User: What surface of the target, a DUF6930 domain-containing protein from the Parcubacteria group, does this helical minibinder cover?

Target: MTLLKQDNVCPLSVEVDIAPAFGFGLITDKKGQRPGVPYLLLAAENQTGFVVGQHLAYYEEMYHHLSDIMERILLESPMHLPHQFLIKQEITRRNLQPLARSLNIKIKKTSRLTAIAEARRALSRFTSRTVS

Starting binder: SMKEYYNELRKAHGFSEEEADVATLYFLAKENGLKKLYKTIGKILDEYFMEDEIITLEELREEIKKHLPGMEKEIDELVEEYKEIMQ

The two are predicted to dock like this:
Amino acid sequence: MTLLKQDNVCPLSVEVDIAPAFGFGLITDKKGQRPGVPYLLLAAENQTGFVVGQHLAYYEEMYHHLSDIMERILLESPMHLPHQFLIKQEITRRNLQPLARSLNIKIKKTSRLTAIAEARRALSRFTSRTVS
Amino acid sequence: SMKEYYNELRKAHGFSEEEADVATLYFLAKENGLKKLYKTIGKILDEYFMEDEIITLEELREEIKKHLPGMEKEIDELVEEYKEIMQ
Repeated sequence: MTLLKQDNVCPLSVEVDIAPAFGFGLITDKKGQRPGVPYLLLAAENQTGFVVGQHLAYYEEMYHHLSDIMERILLESPMHLPHQFLIKQEITRRNLQPLARSLNIKIKKTSRLTAIAEARRALSRFTSRTVS
Repeated sequence: SMKEYYNELRKAHGFSEEEADVATLYFLAKENGLKKLYKTIGKILDEYFMEDEIITLEELREEIKKHLPGMEKEIDELVEEYKEIMQ
């Protein structure tokens, strides 16, 4: 993890967002339990739209382990550490804060996540092609 | 119960009334084993939820009909069942 803490002179911004994902067939219901609401985390580089990672989980799993999930995504990514995370929701900011502090990454709250929106539209088109 | 799903979505997940209605309709279709319906509802909801946009229950009813021509009766029955349960 030490290499992930370096200050990077190339300012990268990674957009991170979490939203309900009902139509994704990637989450299976737990055995013998009622289905929960699945959530999809997407992380995408702000300028290029490169999808850094994704994760599918139920609400509590997603938010209680958000820093660990995002750390794994960053470790598996070929990209340098971002200078900042861009997020929309306070719950996302709050649960990313431990990782951000540990790696000296800023968190900026914004109303628009352009790369995330494009990534979601691409995912929607892919799932729609498994038609009929 | 469907009321329990609705209340959890409103209280714990911060869903609006409209969001909780359409998400709970999804779960009703799933509990009823209506595979074609709940898969279609899920795809529609993902487009709205991922864009932070709201679709009302009545708008959803009509949108499902566009995706599943010939199933209008089953779609209407599902929505009316939901409304009756949630009274």

Advisor: It covers the target's stretch from Pro20 to Phe24, a loop bearing Arg34 and Val37, and nearby Tyr39, Tyr59 and Arg120. All structures and binding outcomes here are computed, with no measurement to confirm them.

User: Each trial changes the best binder so far, the parent. Met50, in binder helix 3, packs on target Ala21, Phe24 and Arg120. Does Met50Phe favour binding?

Advisor: It favours predicted binding and is carried forward. Phenylalanine keeps those neighbours, though a backbone hydrogen bond to Arg120 goes. A rigid ring probably fills this largely nonpolar site better than flexible methionine.

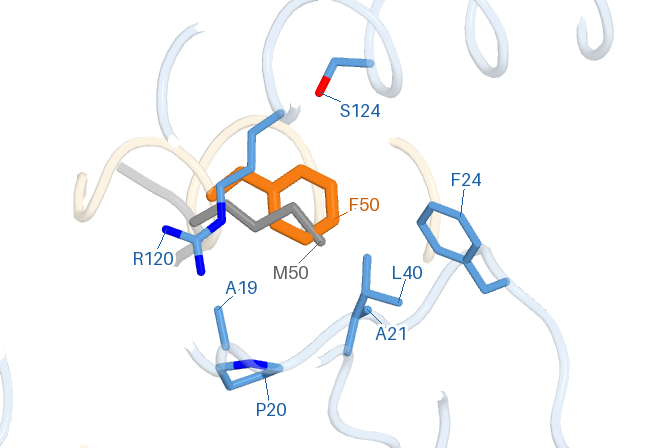
Met50Phe, with the old side chain gray, the new one orange, and target residues including Ala21, Phe24 and Arg120 blue. Here and below, any dashes link polar atoms that lie close in one sampled model; some don't hold up in repeat predictions, and the text doesn't count them.

User: Binder Phe27 touches target Phe22 and Pro35 to Val37, Lys43 touches Ser128, and Asp46 hydrogen-bonds to the backbone of Phe22 and Gly23. Do Phe27Ile, Lys43Ile, Asp46Ile and Phe50Leu together bring stronger binding?

Advisor: No, predicted binding weakens sharply. Ile27 retains only target Pro35, Ile43 shifts to Val131, and Leu50 leaves Ala21. Ile46 cannot accept the backbone hydrogen bonds. Those losses may all contribute.

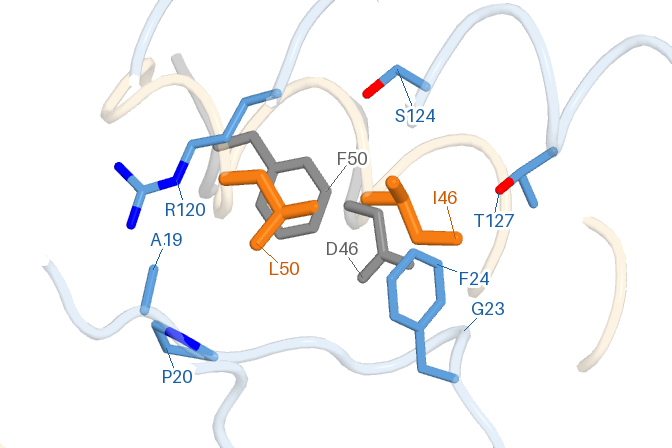
Phe50Leu and Asp46Ile near target Gly23, Phe24 and Arg120.

User: Phe15, in a binder loop, rests on target Pro20. Does Phe15Ser strengthen or weaken the complex?

Advisor: It weakens the modelled complex greatly, leaving no reliable placement for the binder. Aromatic rings stack well on proline, and small, polar serine presumably cannot replace that surface.

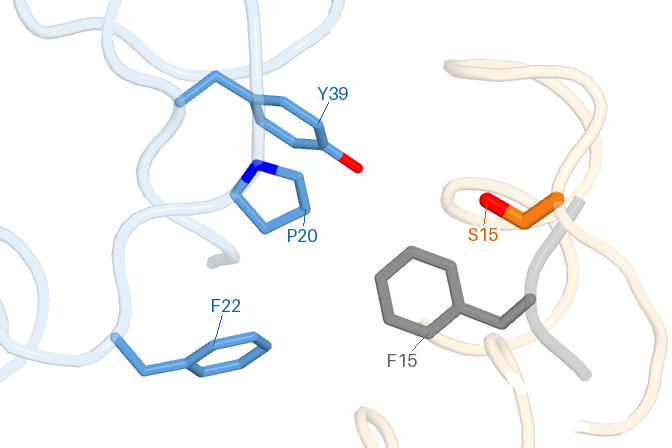
Phe15Ser near target Pro20, Phe22 and Tyr39.

User: Binder Tyr5 lies against target Arg34, Phe27 and Leu45 contact Phe22, and Gly42 grazes Phe22 and Gly23. How is binding affected by Tyr5Val, Phe27Tyr, Gly42Leu and Leu45Arg?

Advisor: Very negatively, in a prediction that yields no dependable pose. Leucine may crowd the space glycine leaves, and arginine puts charge beside target Phe22, but neither is tested alone.

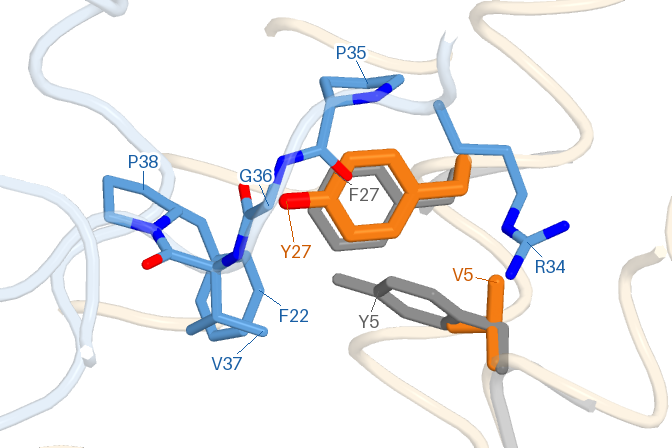
Phe27Tyr and Tyr5Val, laid onto the parent's pose, near target Phe22, Arg34 and Val37.

User: Glu51, in binder helix 3, just brushes target Arg121. Does Glu51Asp favour or disfavour binding?

Advisor: Neither, by prediction, so the parent stays. The shorter acid finds no stable partner, and binder Glu4 loses its salt bridge to target Arg34. Both contacts seem dispensable.

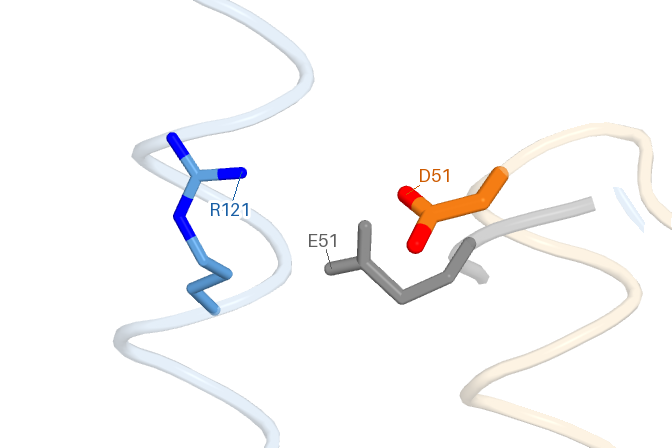
Glu51Asp beside target Arg121.

User: Binder Lys43 leans on target Ser128. Does Lys43Arg bind more strongly than the parent?

Advisor: No, predicted binding roughly matches, and the change is dropped. Arginine meets the same serine, so one long, positive side chain apparently serves as well as another.

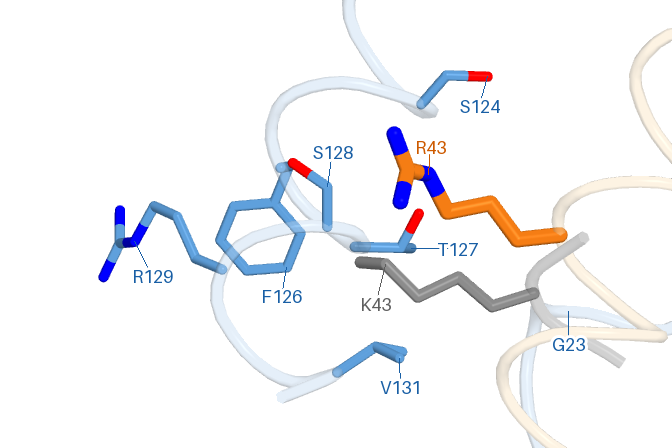
Lys43Arg near target Thr127, Ser128 and Val131.

User: Ala12, in binder helix 1, hydrogen-bonds through its backbone to target Tyr59. Does Ala12Val strengthen the complex or weaken it?

Advisor: It strengthens the predicted complex and joins the parent. Valine keeps the bond and adds packing against Tyr59, probably because its extra methyl groups reach the ring.

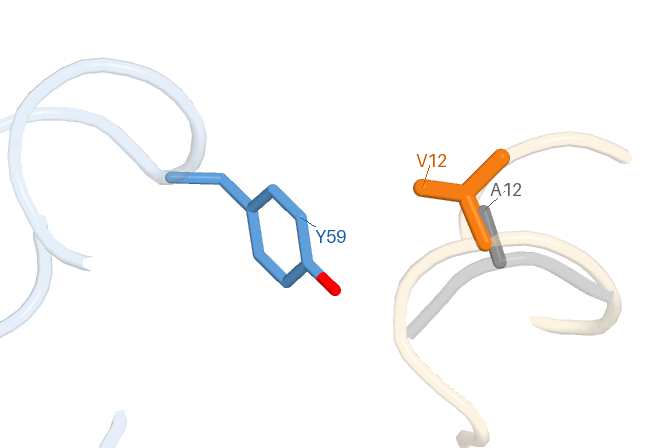
Ala12Val beside target Tyr59.

User: On the same helix, Glu8 forms a salt bridge with target Arg34. What does Glu8Phe do to binding?

Advisor: The predicted effect is strongly negative. Phenylalanine finds no lasting contact, and a salt bridge between binder Asp52 and target Lys88 also goes. Arg34 seems to want an opposite charge here.

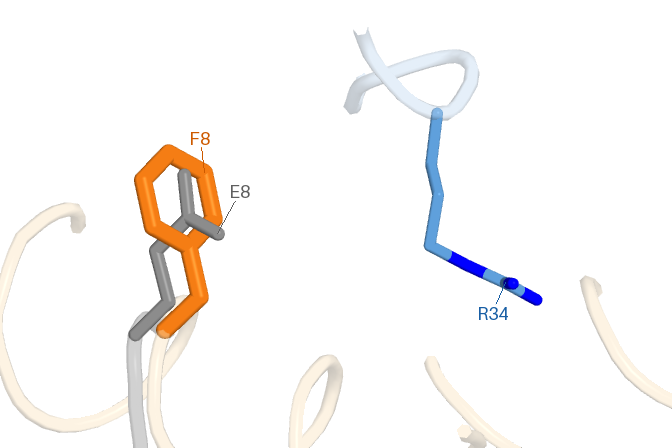
Glu8Phe beside target Arg34.

User: Binder Glu4 grazes target Arg34, Tyr5 and Glu8 engage it, and Lys30 touches Pro35. Do Glu4Lys, Tyr5Phe, Glu8Gln and Lys30Asn favour binding?

Advisor: They disfavour it in the prediction. Lys4 and Gln8 hold nothing steadily, while Phe5 moves to target Val37 and Asn30 to Leu26. Abandoning Arg34 is a plausible cause, though packing on target Phe22 and Phe24 also thins.

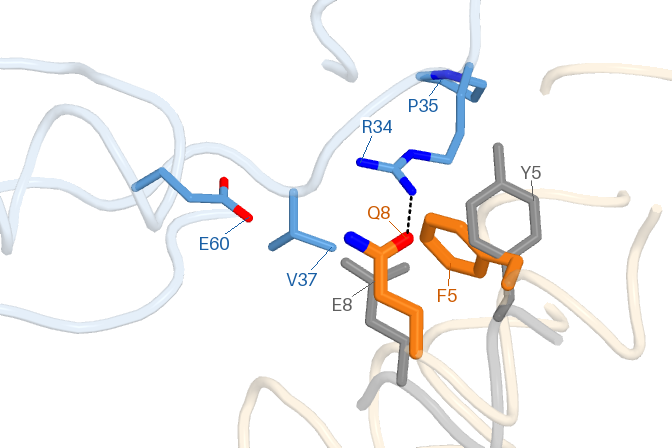
Tyr5Phe and Glu8Gln near target Arg34, Pro35 and Val37.

User: Binder Glu8 pairs with target Arg34 and Phe15 covers Pro20, while binder Glu31 and Lys35 have no regular partners. Do Glu8Met, Phe15Tyr, Glu31Lys and Lys35Leu give stronger binding?

Advisor: No, binding is expected to be much weaker. Met8 loses the salt bridge, and Tyr15 trades its proline packing for a hydrogen bond to target Tyr39. The other new residues stay unengaged, so suspicion falls on positions 8 and 15.

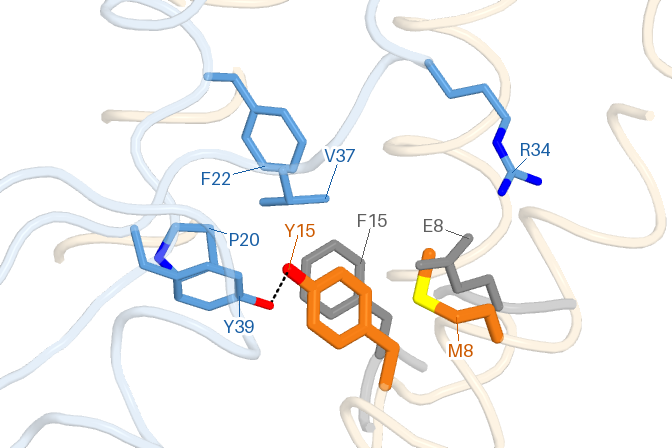
Phe15Tyr and Glu8Met near target Pro20, Arg34 and Tyr39.

User: Binder Tyr5 touches target Arg34, His13 meets Val37, Tyr39 and Tyr59, and Asp46 binds the backbone of Phe22 and Gly23. Binder Tyr38 has no steady contact. Do Tyr5Asp, His13Glu, Tyr38Phe and Asp46Glu strengthen or weaken the complex?

Advisor: They strengthen the computed complex, and all are carried forward. Asp5 stays against target Arg34, while Glu13 gains a salt bridge to it and keeps a hydrogen bond to Tyr39. Phe38 packs on target Gly25 and Leu26, and Glu46 still binds the Gly23 backbone. Better charge matching and new hydrophobic contact could both help, but the credit cannot be divided.

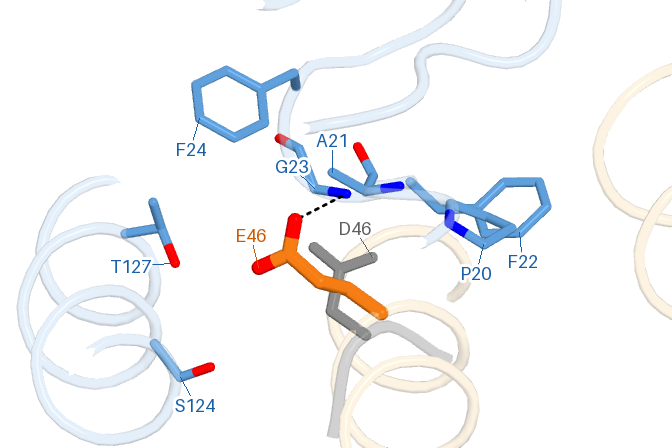
Asp46Glu near target Ala21, Phe22 and Gly23.

User: Phe49, in binder helix 3, spans target Pro20 and Phe22. How does Phe49Leu affect binding?

Advisor: Very negatively, the prediction says. Leucine reaches only Pro20, and the backbone hydrogen bond between binder Gly42 and target Gly23 disappears. Being hydrophobic is apparently insufficient without the ring's breadth.

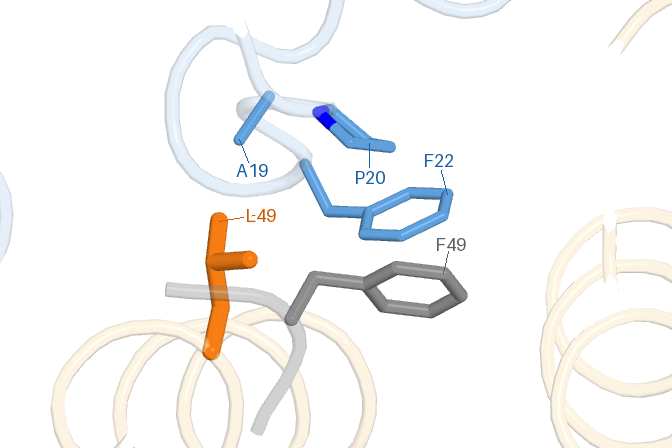
Phe49Leu near target Ala19, Pro20 and Phe22.

User: Binder Leu9 skims target Arg34 and Val37, Glu13 pairs with Arg34, Leu45 touches Phe22, and Glu47 has no stable partner. Do Leu9Met, Glu13Lys, Leu45Ala and Glu47Arg favour or disfavour binding?

Advisor: They heavily disfavour predicted binding, and the binder's position becomes uncertain. Lys13 might repel target Arg34, and Ala45 would offer Phe22 less surface, though neither effect is isolated.

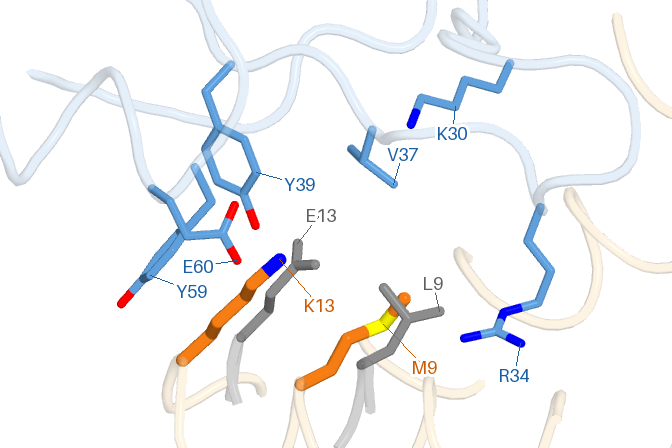
Glu13Lys and Leu9Met near target Arg34, Val37 and Tyr39.

User: In the parent, Glu8 pairs with target Arg34, Phe15 touches Pro20 and Phe22, Glu46 binds Gly23, and Phe50 contacts Ala19, Ala21, Arg120 and Leu123. Do Glu8Gln, Phe15Leu, Glu46Asp and Phe50Trp bring stronger binding?

Advisor: No, modelled binding weakens. Gln8 turns to target Glu60, and Leu15 only grazes Tyr39. Asp46 and Trp50 hydrogen-bond to the target backbone, but that seemingly cannot offset the lost packing and the salt bridges lost at binder positions 8 and 13.

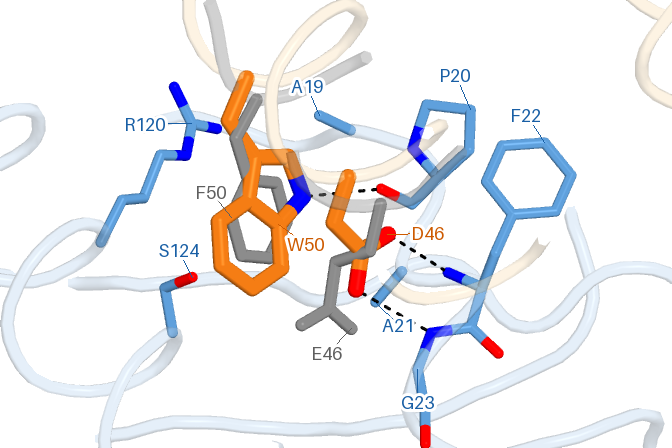
Phe50Trp and Glu46Asp near target Pro20, Phe22 and Arg120.

User: Binder Asp5 touches target Arg34, Phe15 and Phe49 share Pro20 and Phe22, and Ala23 meets Phe22. Do Asp5Val, Phe15Tyr, Ala23Val and Phe49Tyr strengthen or weaken the complex?

Advisor: They weaken it greatly in the prediction. Val5, Val23 and Tyr49 keep their partners, but Tyr15 again gives up packing to bond with target Tyr39. Binder Glu13's salt bridge and Gly42's hydrogen bond also vanish. The hydroxyl at position 15 may draw its ring away, though other changes could share the blame.

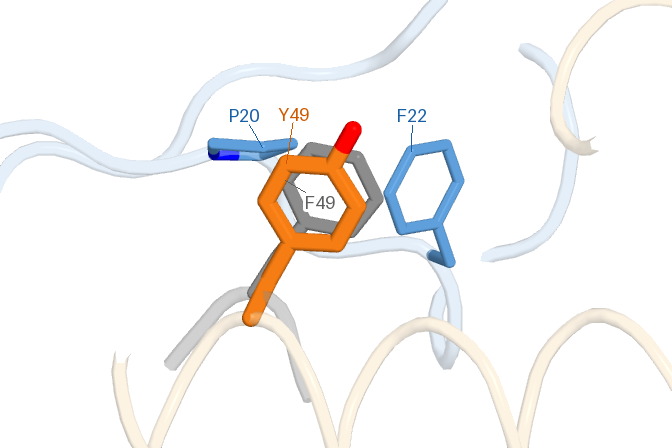
Phe49Tyr beside target Pro20 and Phe22.

User: With binder Phe49 lying across target Pro20 and Phe22, how is binding affected by Phe49Val?

Advisor: Predicted binding falls steeply. Valine keeps Phe22 but misses Pro20, the reverse of leucine, and binder Gly42 again loses its bond. Neither smaller side chain seems able to span the pair.

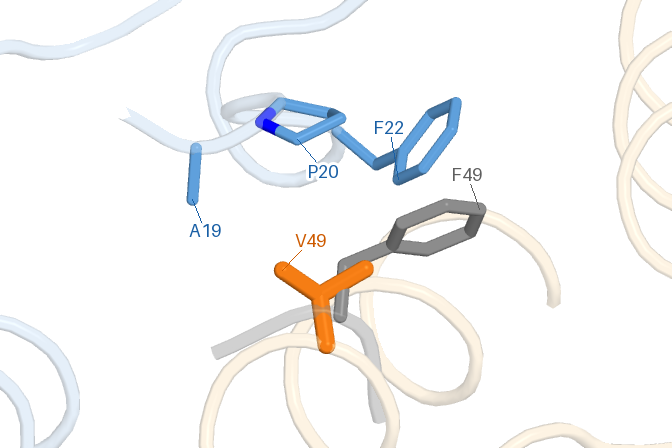
Phe49Val near target Ala19, Pro20 and Phe22.

User: Lys39, in binder helix 3, lightly touches target Val131. Does Lys39Met favour binding?

Advisor: It is predicted to make no real difference, so the parent stays. Methionine's contact is just as faint, suggesting a peripheral position. Salt bridges to target Arg34 switch from binder Glu13 to Glu4 and Asp5, with no clear link to this change.

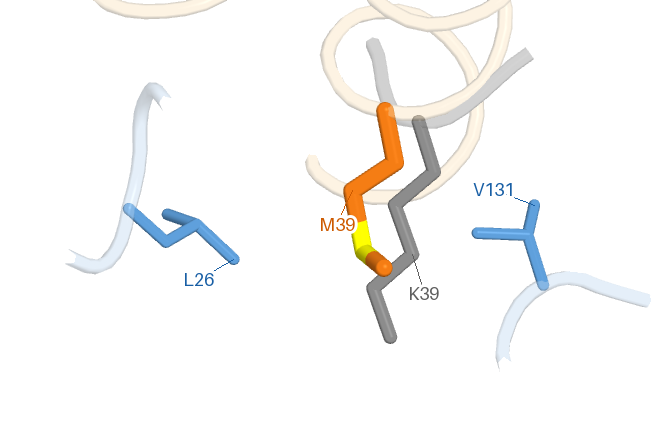
Lys39Met near target Leu26 and Val131.

User: Which design is best overall?

Advisor: It combines Met50Phe, Ala12Val, Tyr5Asp, His13Glu, Tyr38Phe and Asp46Glu, with a confidently modelled interface and far better predicted binding than the start.

Final binder: SMKEDYNELRKVEGFSEEEADVATLYFLAKENGLKKLFKTIGKILEEYFFEDEIITLEELREEIKKHLPGMEKEIDELVEEYKEIMQ

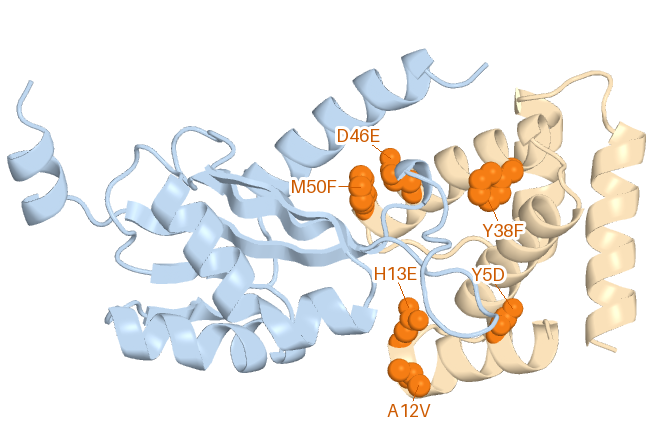
The whole final complex, with the target pale blue, the binder pale orange, and side chains that differ from the start as orange spheres.

User: What does this target want from a binder?

Advisor: The predictions favour hydrophobic cover for target Pro20 and Phe22, from binder Phe15 and Phe49 with Ala23, Tyr26 and Leu45 alongside. They also favour phenylalanine at binder position 50, against target Ala21 and Arg120, and valine at 12, near Tyr59. Target Arg34 suits acids, most clearly binder Glu8.

Evidence from grouped changes is less certain, but supports binder Asp5 and Glu13 near that arginine, Phe27 and Phe38 against target Leu26, and Gly42 with an acid at 46 beside the target's Gly23 backbone. Binder positions 39, 43 and 51 tolerate the substitutions tried singly.

The predictions argue against shrinking binder Phe15 or Phe49 and against removing Glu8's charge. More tentatively, they discourage tyrosine at 15, bulk at 42 and positive charge facing target Arg34.